A tryptophan, with its broad two-ring side chain, was the most distinctive residue of the site on dual specificity protein phosphatase 23 from Multicrustacea. It shared a helical stretch with a phenylalanine, a valine, a lysine and several acidic residues, so the surface offered both nonpolar patches and charges.

The target sequence was: MAAQPYNFSWMVPGEICACARPDRRAHAQFLRDAGVRYVVCLSDDLPPAPYPDLHIQTIPVEEFEPPTLDQIHEFIGICELARARQVAVCVHCRMGRGRTGVMLACYLIRYQGQVPQQAISNVRFKRPYSIETWEQEFVVKDYYDHWTKVRTV

The starting design, an 80-residue minibinder, was: MSLFEQFKALIIKTAEKISPEVARHAIEDMAKAKENLTVKNVSNAFANLIERSGNVQKYYEDFFEIYLVYKDLKAEIRAR

Folding the sequences together gives this model.
Amino acid sequence: MAAQPYNFSWMVPGEICACARPDRRAHAQFLRDAGVRYVVCLSDDLPPAPYPDLHIQTIPVEEFEPPTLDQIHEFIGICELARARQVAVCVHCRMGRGRTGVMLACYLIRYQGQVPQQAISNVRFKRPYSIETWEQEFVVKDYYDHWTKVRTV
Amino acid sequence: MSLFEQFKALIIKTAEKISPEVARHAIEDMAKAKENLTVKNVSNAFANLIERSGNVQKYYEDFFEIYLVYKDLKAEIRAR
């Protein structure tokens, strides 16, 4: 039977959602039934177990650390694949807050044209307690500056 | 100039903008970090500056400039 993972929500309906670690098969079934085909695991511990027709990619980021720009680009690359296939992405870490929130903010910058303050505020409004450290906030701005520079060159 | 010296210069420059008292504490933190160059000591120096500022938004661009050097300095320390 399908069951919603803890702390689940859509950031952009049909495109990208987030949750805490989906540690049961019922969670994976729920995600697949919801249209998710790519799951990005940001935990630096054990990844979720495999599940049919879910592409699980691990991008390990230490808890309370920002992802690197290279890790953010890897995540965005997966989002590009999902968008081309018109399927959804789920991004998670342990609780679906700090590290997950950074990736969601970067998604909003990349695909909805948001600026860093806007993206961070929107993620925090939708998902309370997201983006837990000043380093995590600063990497969102770092990504924005890098992305904007690439677009104009 | 080394990444540590770039980081130190930015930390102290920003601390001086905030107050003479914050600058004195930043000098102490940077002396400790120079004596024992670890991610912990470098991270503490930056975190302490942010906390002592009392107003992250007022100095946000200064802190972001520090962050850009700090992330590379952390990576350099971890690689050794």
């Amino acid at each position: 039977m399908a069951a919603q993972p803890y702390n689940f929500s859509w950031m952009v309906p049909g495109e990208i959602c987030a949750c805490a670690r989906p540690d049961r098969r019922a969670h994976a079934q729920f995600l697949r039934d919801a249209g998710v085909r790519y799951v990005v695991c940001l935990s630096d511990d054990l990844p979720p177990a495999p599940y049919p027709d879910l592409h699980i990619q691990t991008i390990p980021v230490e808890e309370f650390e920002p992802p690197t720009l290279d890790q953010i680009h890897e995540f965005i690359g997966i989002c590009e694949l999902a968008r081309a296939r018109q399927v959804a992405v789920c991004v998670h870490c342990r609780m679906g807050r700090g590290r997950t929130g950074v990736m969601l903010a970067c998604y909003l910058i990349r695909y909805q044209g948001q600026v860093p303050q806007q993206a961070i505020s929107n993620v925090r409004f939708k998902r309370p307690y997201s983006i837990e450290t000043w380093e995590q906030e600063f990497v969102v701005k770092d990504y924005y500056d890098h992305w904007t520079k690439v677009r104009t060159v | 100039m080394s990444l540590f010296e770039q980081f130190k210069a930015l930390i102290i420059k920003t601390a001086e903008k905030i107050s003479p008292e914050v600058a004195r504490h930043a000098i102490e933190d940077m002396a400790k970090a120079k004596e024992n160059l670890t991610v912990k000591n470098v991270s503490n120096a930056f975190a302490n500056l942010i906390e002592r500022s009392g107003n992250v938004q007022k100095y946000y661009e200064d802190f972001f400039e520090i962050y850009l050097v700090y992330k590379d300095l952390k990576a350099e320390i971890r690689a050794r």

Every structure and binding effect described here was computed rather than measured.

In the starting model, binder I50 on helix 3 and V56 on helix 4 rested against the tryptophan, target W134. Helix 4 supplied the rest of the interface. Its Y60, F63, F64 and Y67 gathered around target F138, its Y70 hydrogen-bonded to target E135, and its K71, K74 and R78 formed salt bridges with target acids. Each trial applied one or more edits to the best design so far, the incumbent, and was judged against it.

Trial 1 combined I50F, L68I and K74Q, which on this prediction would make binding far weaker. Binder I50 had leaned on target W134, L68 had grazed target D142, and K74 had paired with target E65 and E135. The variant could not be placed reliably on the target. Crowding by the larger ring and loss of the positive charge were both plausible causes, but the trial did not separate them.

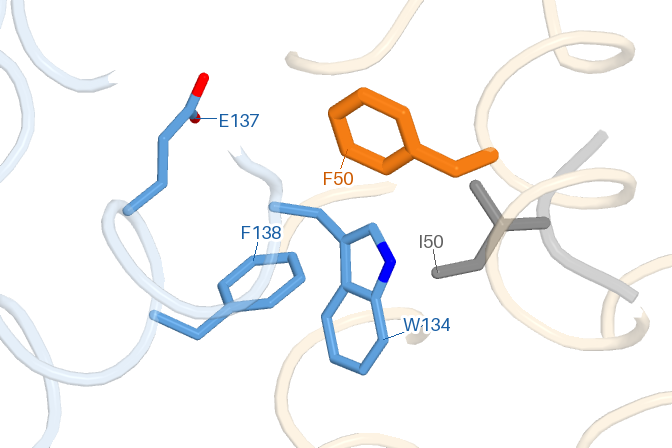
Binder edit I50F with target W134, E137 and F138, the old side chain in gray, the new one in orange and target residues in blue. The close-ups each come from a single predicted structure, whose polar contacts are dashed; the description keeps to bonds found in a majority of the models.

Trial 2, F64G, seemed to hurt predicted binding severely. In the middle of helix 4, the phenylalanine had lain across target F138, K141 and D142, and without it no dependable complex emerged. Glycine has no side chain to cover that surface and also tends to loosen helices, so either effect may have contributed.

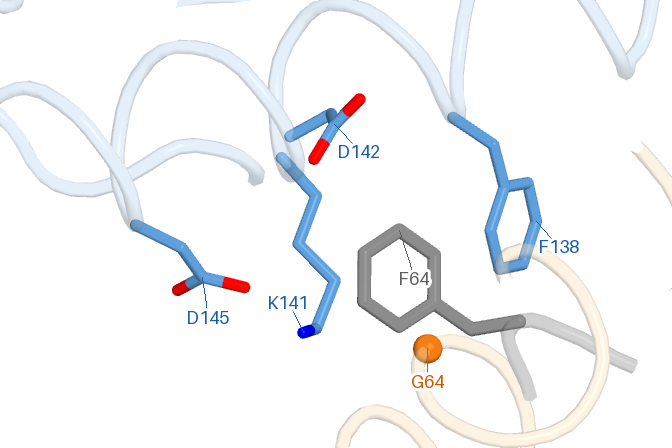
Binder edit F64G with target F138, K141, D142 and D145.

In trial 3, modelled binding after N55D was about the same. Neither asparagine nor aspartate at this binder loop position kept a lasting contact with the target, so the added charge presumably had little to act on. The edit was not kept.

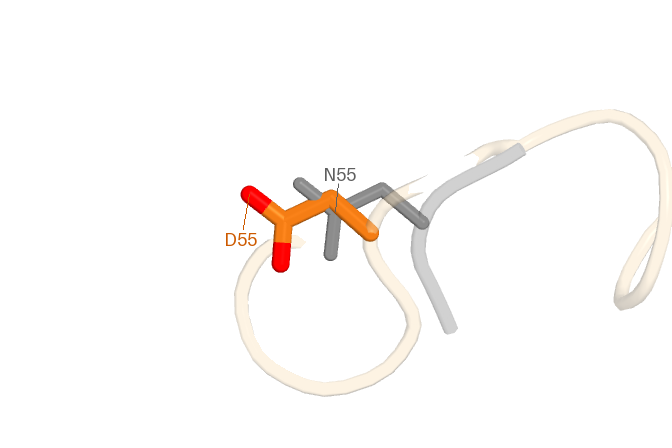
Binder edit N55D, with no target residue near enough to be drawn.

Trial 4 made the edit Y60D, and the computed outcome was a decline in binding. The aspartate traded the tyrosine's contact with target F138 for a salt bridge to target K141. Elsewhere, binder F46 and F70's starting counterpart, Y70, met target W134 while V56 left it, and binder Y67 lost target E135 and V139. The new charge pair apparently did not repay the lost ring and the rearranged packing.

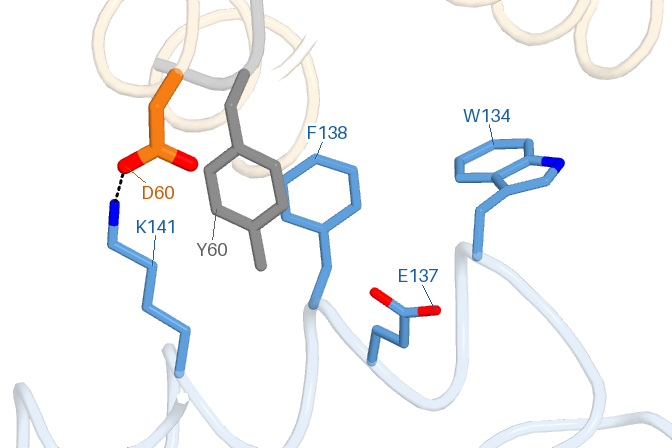
Binder edit Y60D with target W134, E137, F138 and K141.

The Y60I, Y67R and Y70H variant of trial 5, set against the incumbent, was predicted to be a much weaker binder. Between them, these helix 4 tyrosines had covered target E135, F138 and V139. Their replacements yielded no trustworthy arrangement, perhaps because too much aromatic surface disappeared at once. The starting design remained the incumbent.

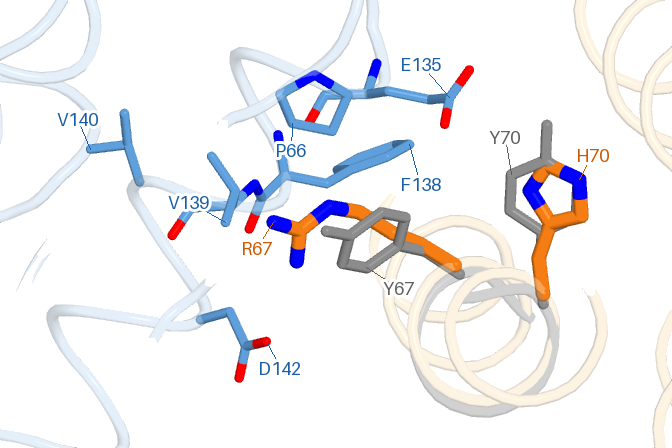
Binder edits Y67R and Y70H, laid onto the earlier design's pose, near target P66, E135, F138, V139 and D142.

In trial 6 the binder was changed by Y70F, and predicted binding improved. The ring still lay against target E135, but the hydrogen bond to it went with the hydroxyl. A polar group must give up water to bond at an interface, and this bond may not have covered that cost, although the contacts alone did not explain the gain. The Y70F design became the incumbent.

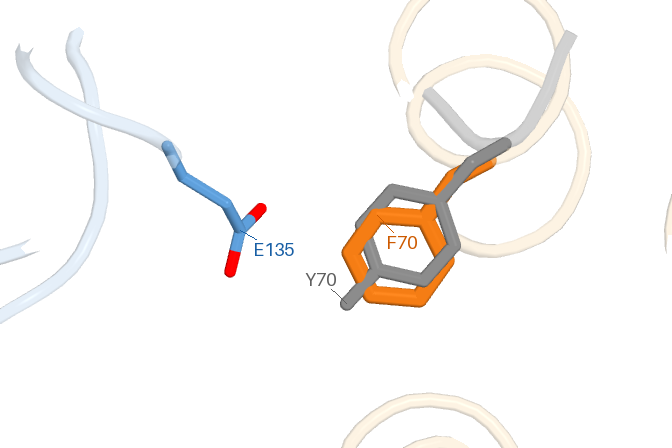
Binder edit Y70F beside target E135.

Trial 7 brought together N44D, V56K and F70Y, which by this prediction would leave binding about where it was. Binder position 44, on helix 3, stayed out of regular contact. Binder K56 exchanged the valine's hold on target W134 for a salt bridge to target E137, and the restored Y70 regained its hydrogen bond and touched target W134. Among other shifts, binder E61 paired with target K141, while Y67 lost target E135 and V139. The other edits may have offset the return to tyrosine, but none was carried forward.

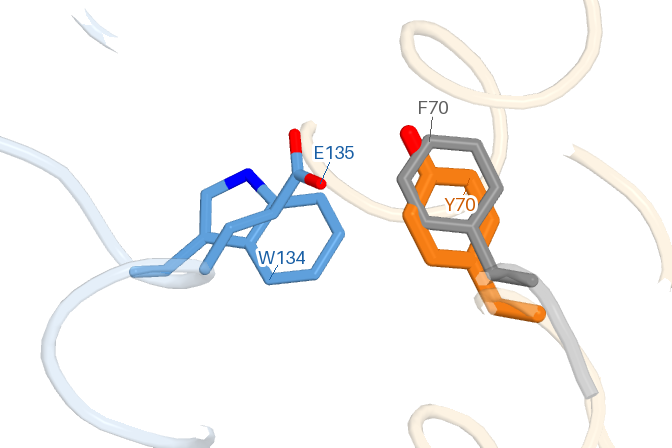
Binder edit F70Y with target W134 and E135.

Trial 8, with I50A, E61Q and L68I, appeared to hurt computed binding badly. Alanine no longer reached target W134, glutamine lost the faint contact that binder E61 had made with target K141, and isoleucine brushed target D142 much as leucine had. Binder Y60 picked up target W134, but Y67 parted from target D142 and R78 from target E65. Reduced nonpolar bulk at position 50 was a reasonable suspect, though it was never tested alone.

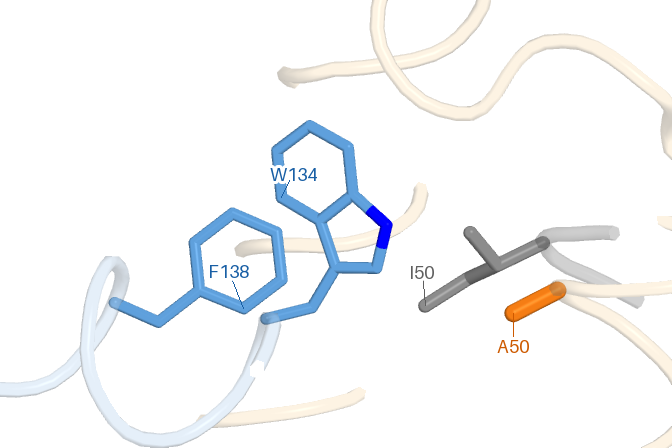
Binder edit I50A with target W134 and F138.

In trial 9, binding after L68E was expected to be far weaker. The helix 4 leucine had only skimmed target D142, yet the glutamate variant had no convincing placement. An acid next to that target aspartate probably introduced repulsion, and losing the leucine might also have disturbed the binder's own fold. A position with little contact was evidently not free to take any side chain.

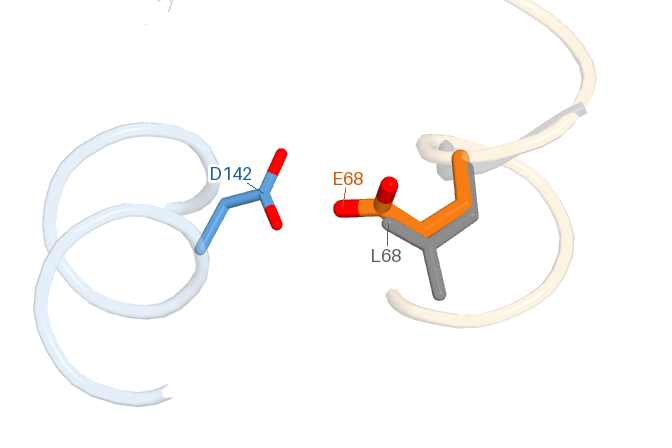
Binder edit L68E, laid onto the earlier design's pose, beside target D142.

Trial 10 introduced Y60F, and the result was a decline in modelled binding. Both rings sat against target F138, so the contacts offered no clear reason. The same loss of a hydroxyl had been favored at binder position 70, a reminder that a substitution has to be judged in its own surroundings.

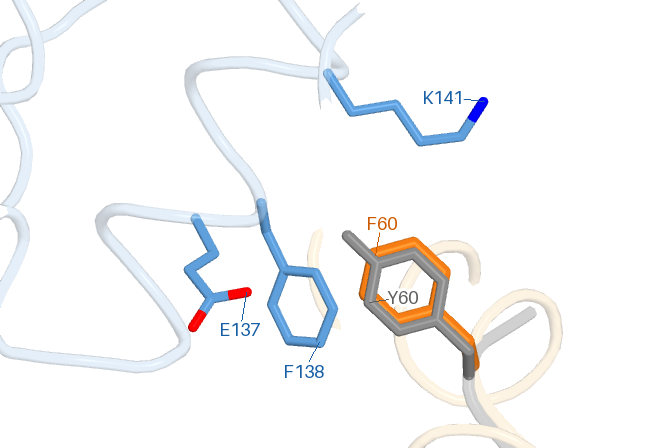
Binder edit Y60F with target E137, F138 and K141.

Compared with the incumbent, the Y60V, K71H and R78H variant of trial 11 was a far weaker binder in the prediction. Binder Y60 had contacted target F138, K71 had paired with target D142, and R78 had reached target E62 and E65. No credible complex was found for the variant. Valine is much smaller than tyrosine and histidine is mostly uncharged at neutral pH, so packing and charge pairing probably suffered together.

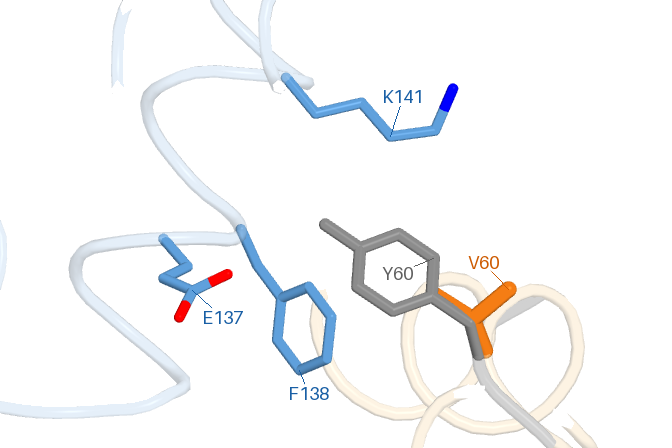
Binder edit Y60V, laid onto the earlier design's pose, with target E137, F138 and K141.

Trial 12 altered the binder by E61R, F64M and Y67L, and a large impairment of predicted binding followed. The two rings had together spanned target F138, V139 and D142, along with E135 and K141. The variant's position on the target was too uncertain to read. Methionine and leucine are nonpolar but lack a flat face, and the arginine put a positive charge near target K141, so any of the three could have mattered.

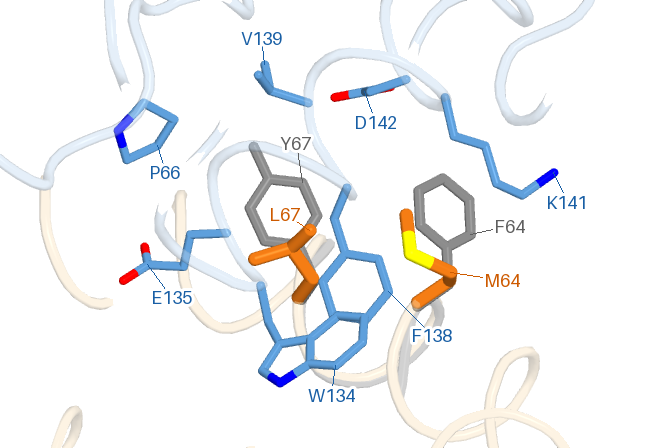
Binder edits Y67L and F64M, laid onto the earlier design's pose, near target E135, F138, V139, K141 and D142.

Trial 13 applied Q57Y, Y67M and F70N, which according to the computation would weaken binding greatly. Binder Q57 had made only glancing contact with target Q117, whereas Y67 had lain over the area around target F138 and F70 against target E135. Again the variant could not be positioned with confidence. Removing two interface rings seemed a likelier cause than adding one at the edge.

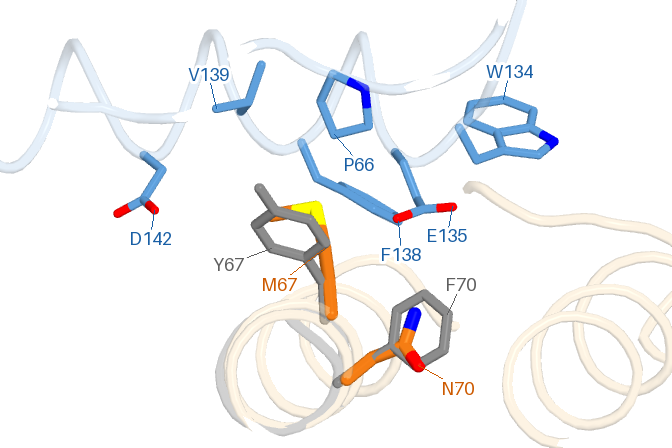
Binder edits Y67M and F70N, laid onto the earlier design's pose, near target W134, E135, F138, V139 and D142.

Trial 14, Y60L, looked very harmful to modelled binding. Leucine still touched target F138, as tyrosine had, so the size of the loss went unexplained by the contacts. Aspartate, phenylalanine and leucine had each fallen short as single edits here, which suggested that the position suited tyrosine's particular combination of ring, length and polar tip.

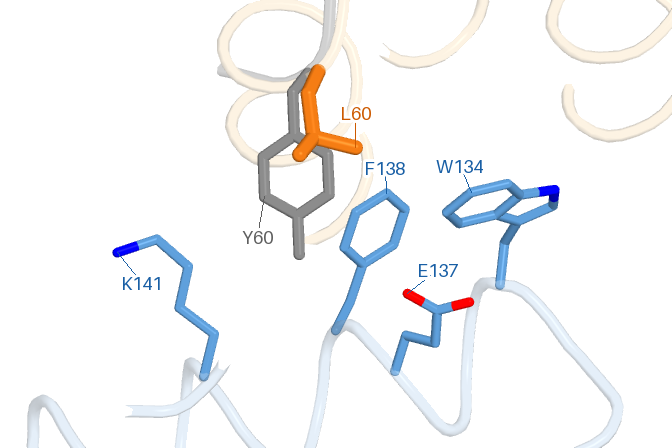
Binder edit Y60L with target W134, E137, F138 and K141.

In trial 15, predicted binding after Q57D was essentially unchanged. The shorter aspartate, near the start of helix 4, gave up the glutamine's slight contact with target Q117, which apparently had contributed little. The incumbent still carried Y70F alone.

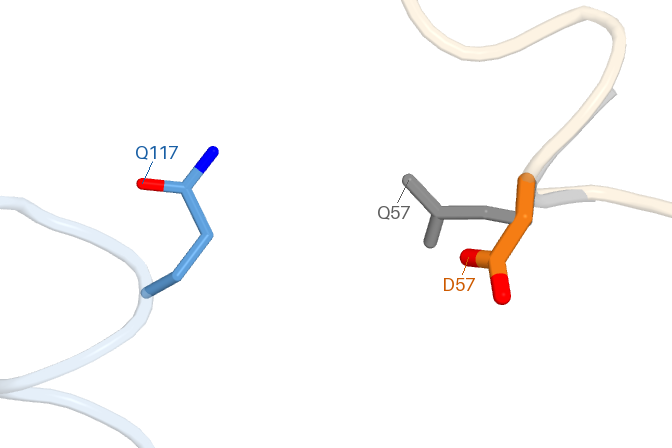
Binder edit Q57D beside target Q117.

Trial 16 made the edits V56A, F64Y and Y67H, and the computed outcome was a steep decline in binding. Binder A56 still met target W134, and both new rings stayed against target F138. Binder Y64 hydrogen-bonded to target D142, and H67 to target E135 and D142, while binder F46 and Y60 gained contacts too. However, the histidine lacked the tyrosine's wider packing, including that against target V139. The added hydrogen bonds may have been poor compensation for nonpolar coverage.

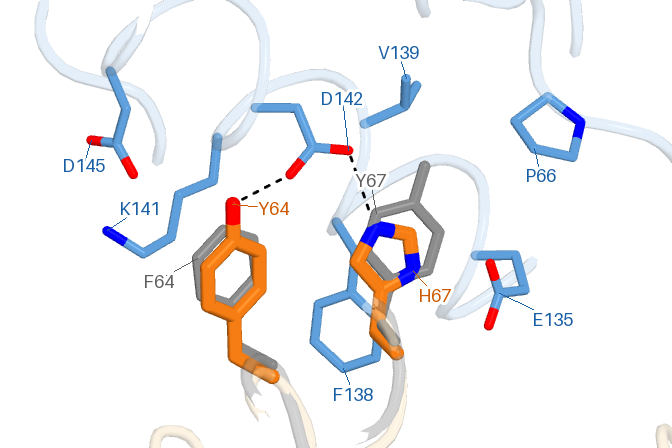
Binder edits Y67H and F64Y near target E135, F138, V139, K141 and D142.

The S43R, A47S and V56K variant of trial 17, set against the incumbent, was predicted to be a stronger binder. Two previously unengaged positions on helix 3 joined the interface: R43 formed salt bridges with target E65 and E135, and S47 hydrogen-bonded to target W134. Binder K56 again left target W134 to pair with target E137. Binder F46 and F70 settled against the tryptophan and E61 paired with target K141, while Y67 lost its contact with target E135. Positive charges plausibly suited this acidic surface, but no single edit could be credited, and V56K had also appeared in the neutral trial 7. All three edits were kept.

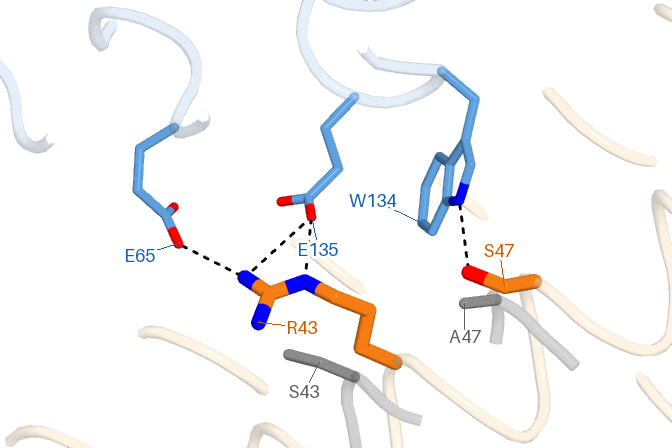
Binder edits S43R and A47S with target E65, W134 and E135.

That variant was the best design overall. It carried S43R, A47S, V56K and Y70F, was predicted to bind far better than the start, and had a confidently modelled interface.

Its sequence was: MSLFEQFKALIIKTAEKISPEVARHAIEDMAKAKENLTVKNVRNAFSNLIERSGNKQKYYEDFFEIYLVFKDLKAEIRAR

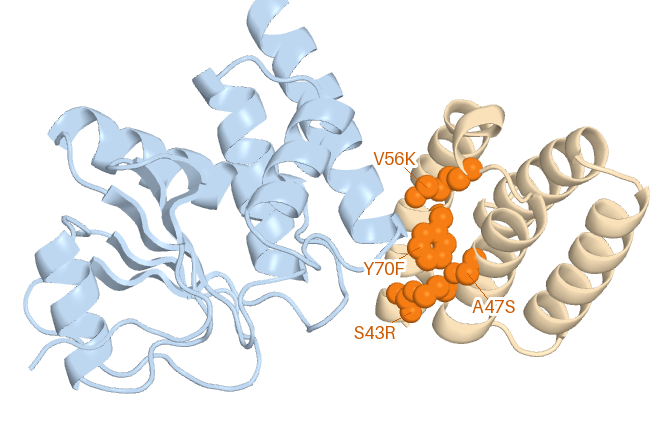
The whole final complex, with the target in pale blue, the binder in pale orange and the side chains that differ from the start as orange spheres.

Taken together, the predictions favored an aromatic cluster around target F138, supplied by binder Y60, F63, F64 and Y67. Single edits supported tyrosine at 60 and phenylalanine over glycine at 64. The case for Y67 rested on combined edits, and F63 was never varied. Around target W134, the favored design placed nonpolar F46, I50 and F70 beside a small hydrogen-bonding S47, with phenylalanine preferred to tyrosine at 70.

Around that core, the predictions favored mostly positive side chains matched to the target's acids. Binder R43 and K74 faced target E65 and E135, R78 faced target E65, K56 faced target E137, and K71 faced target D142, while binder E61 answered the positive target K141. Binder positions 55 and 57 accepted aspartate with little predicted effect. The predictions argued against shrinking the core side chains, trading their packing for extra polar bonds, removing the positive charges on helix 4, or placing an acid at binder position 68 beside target D142.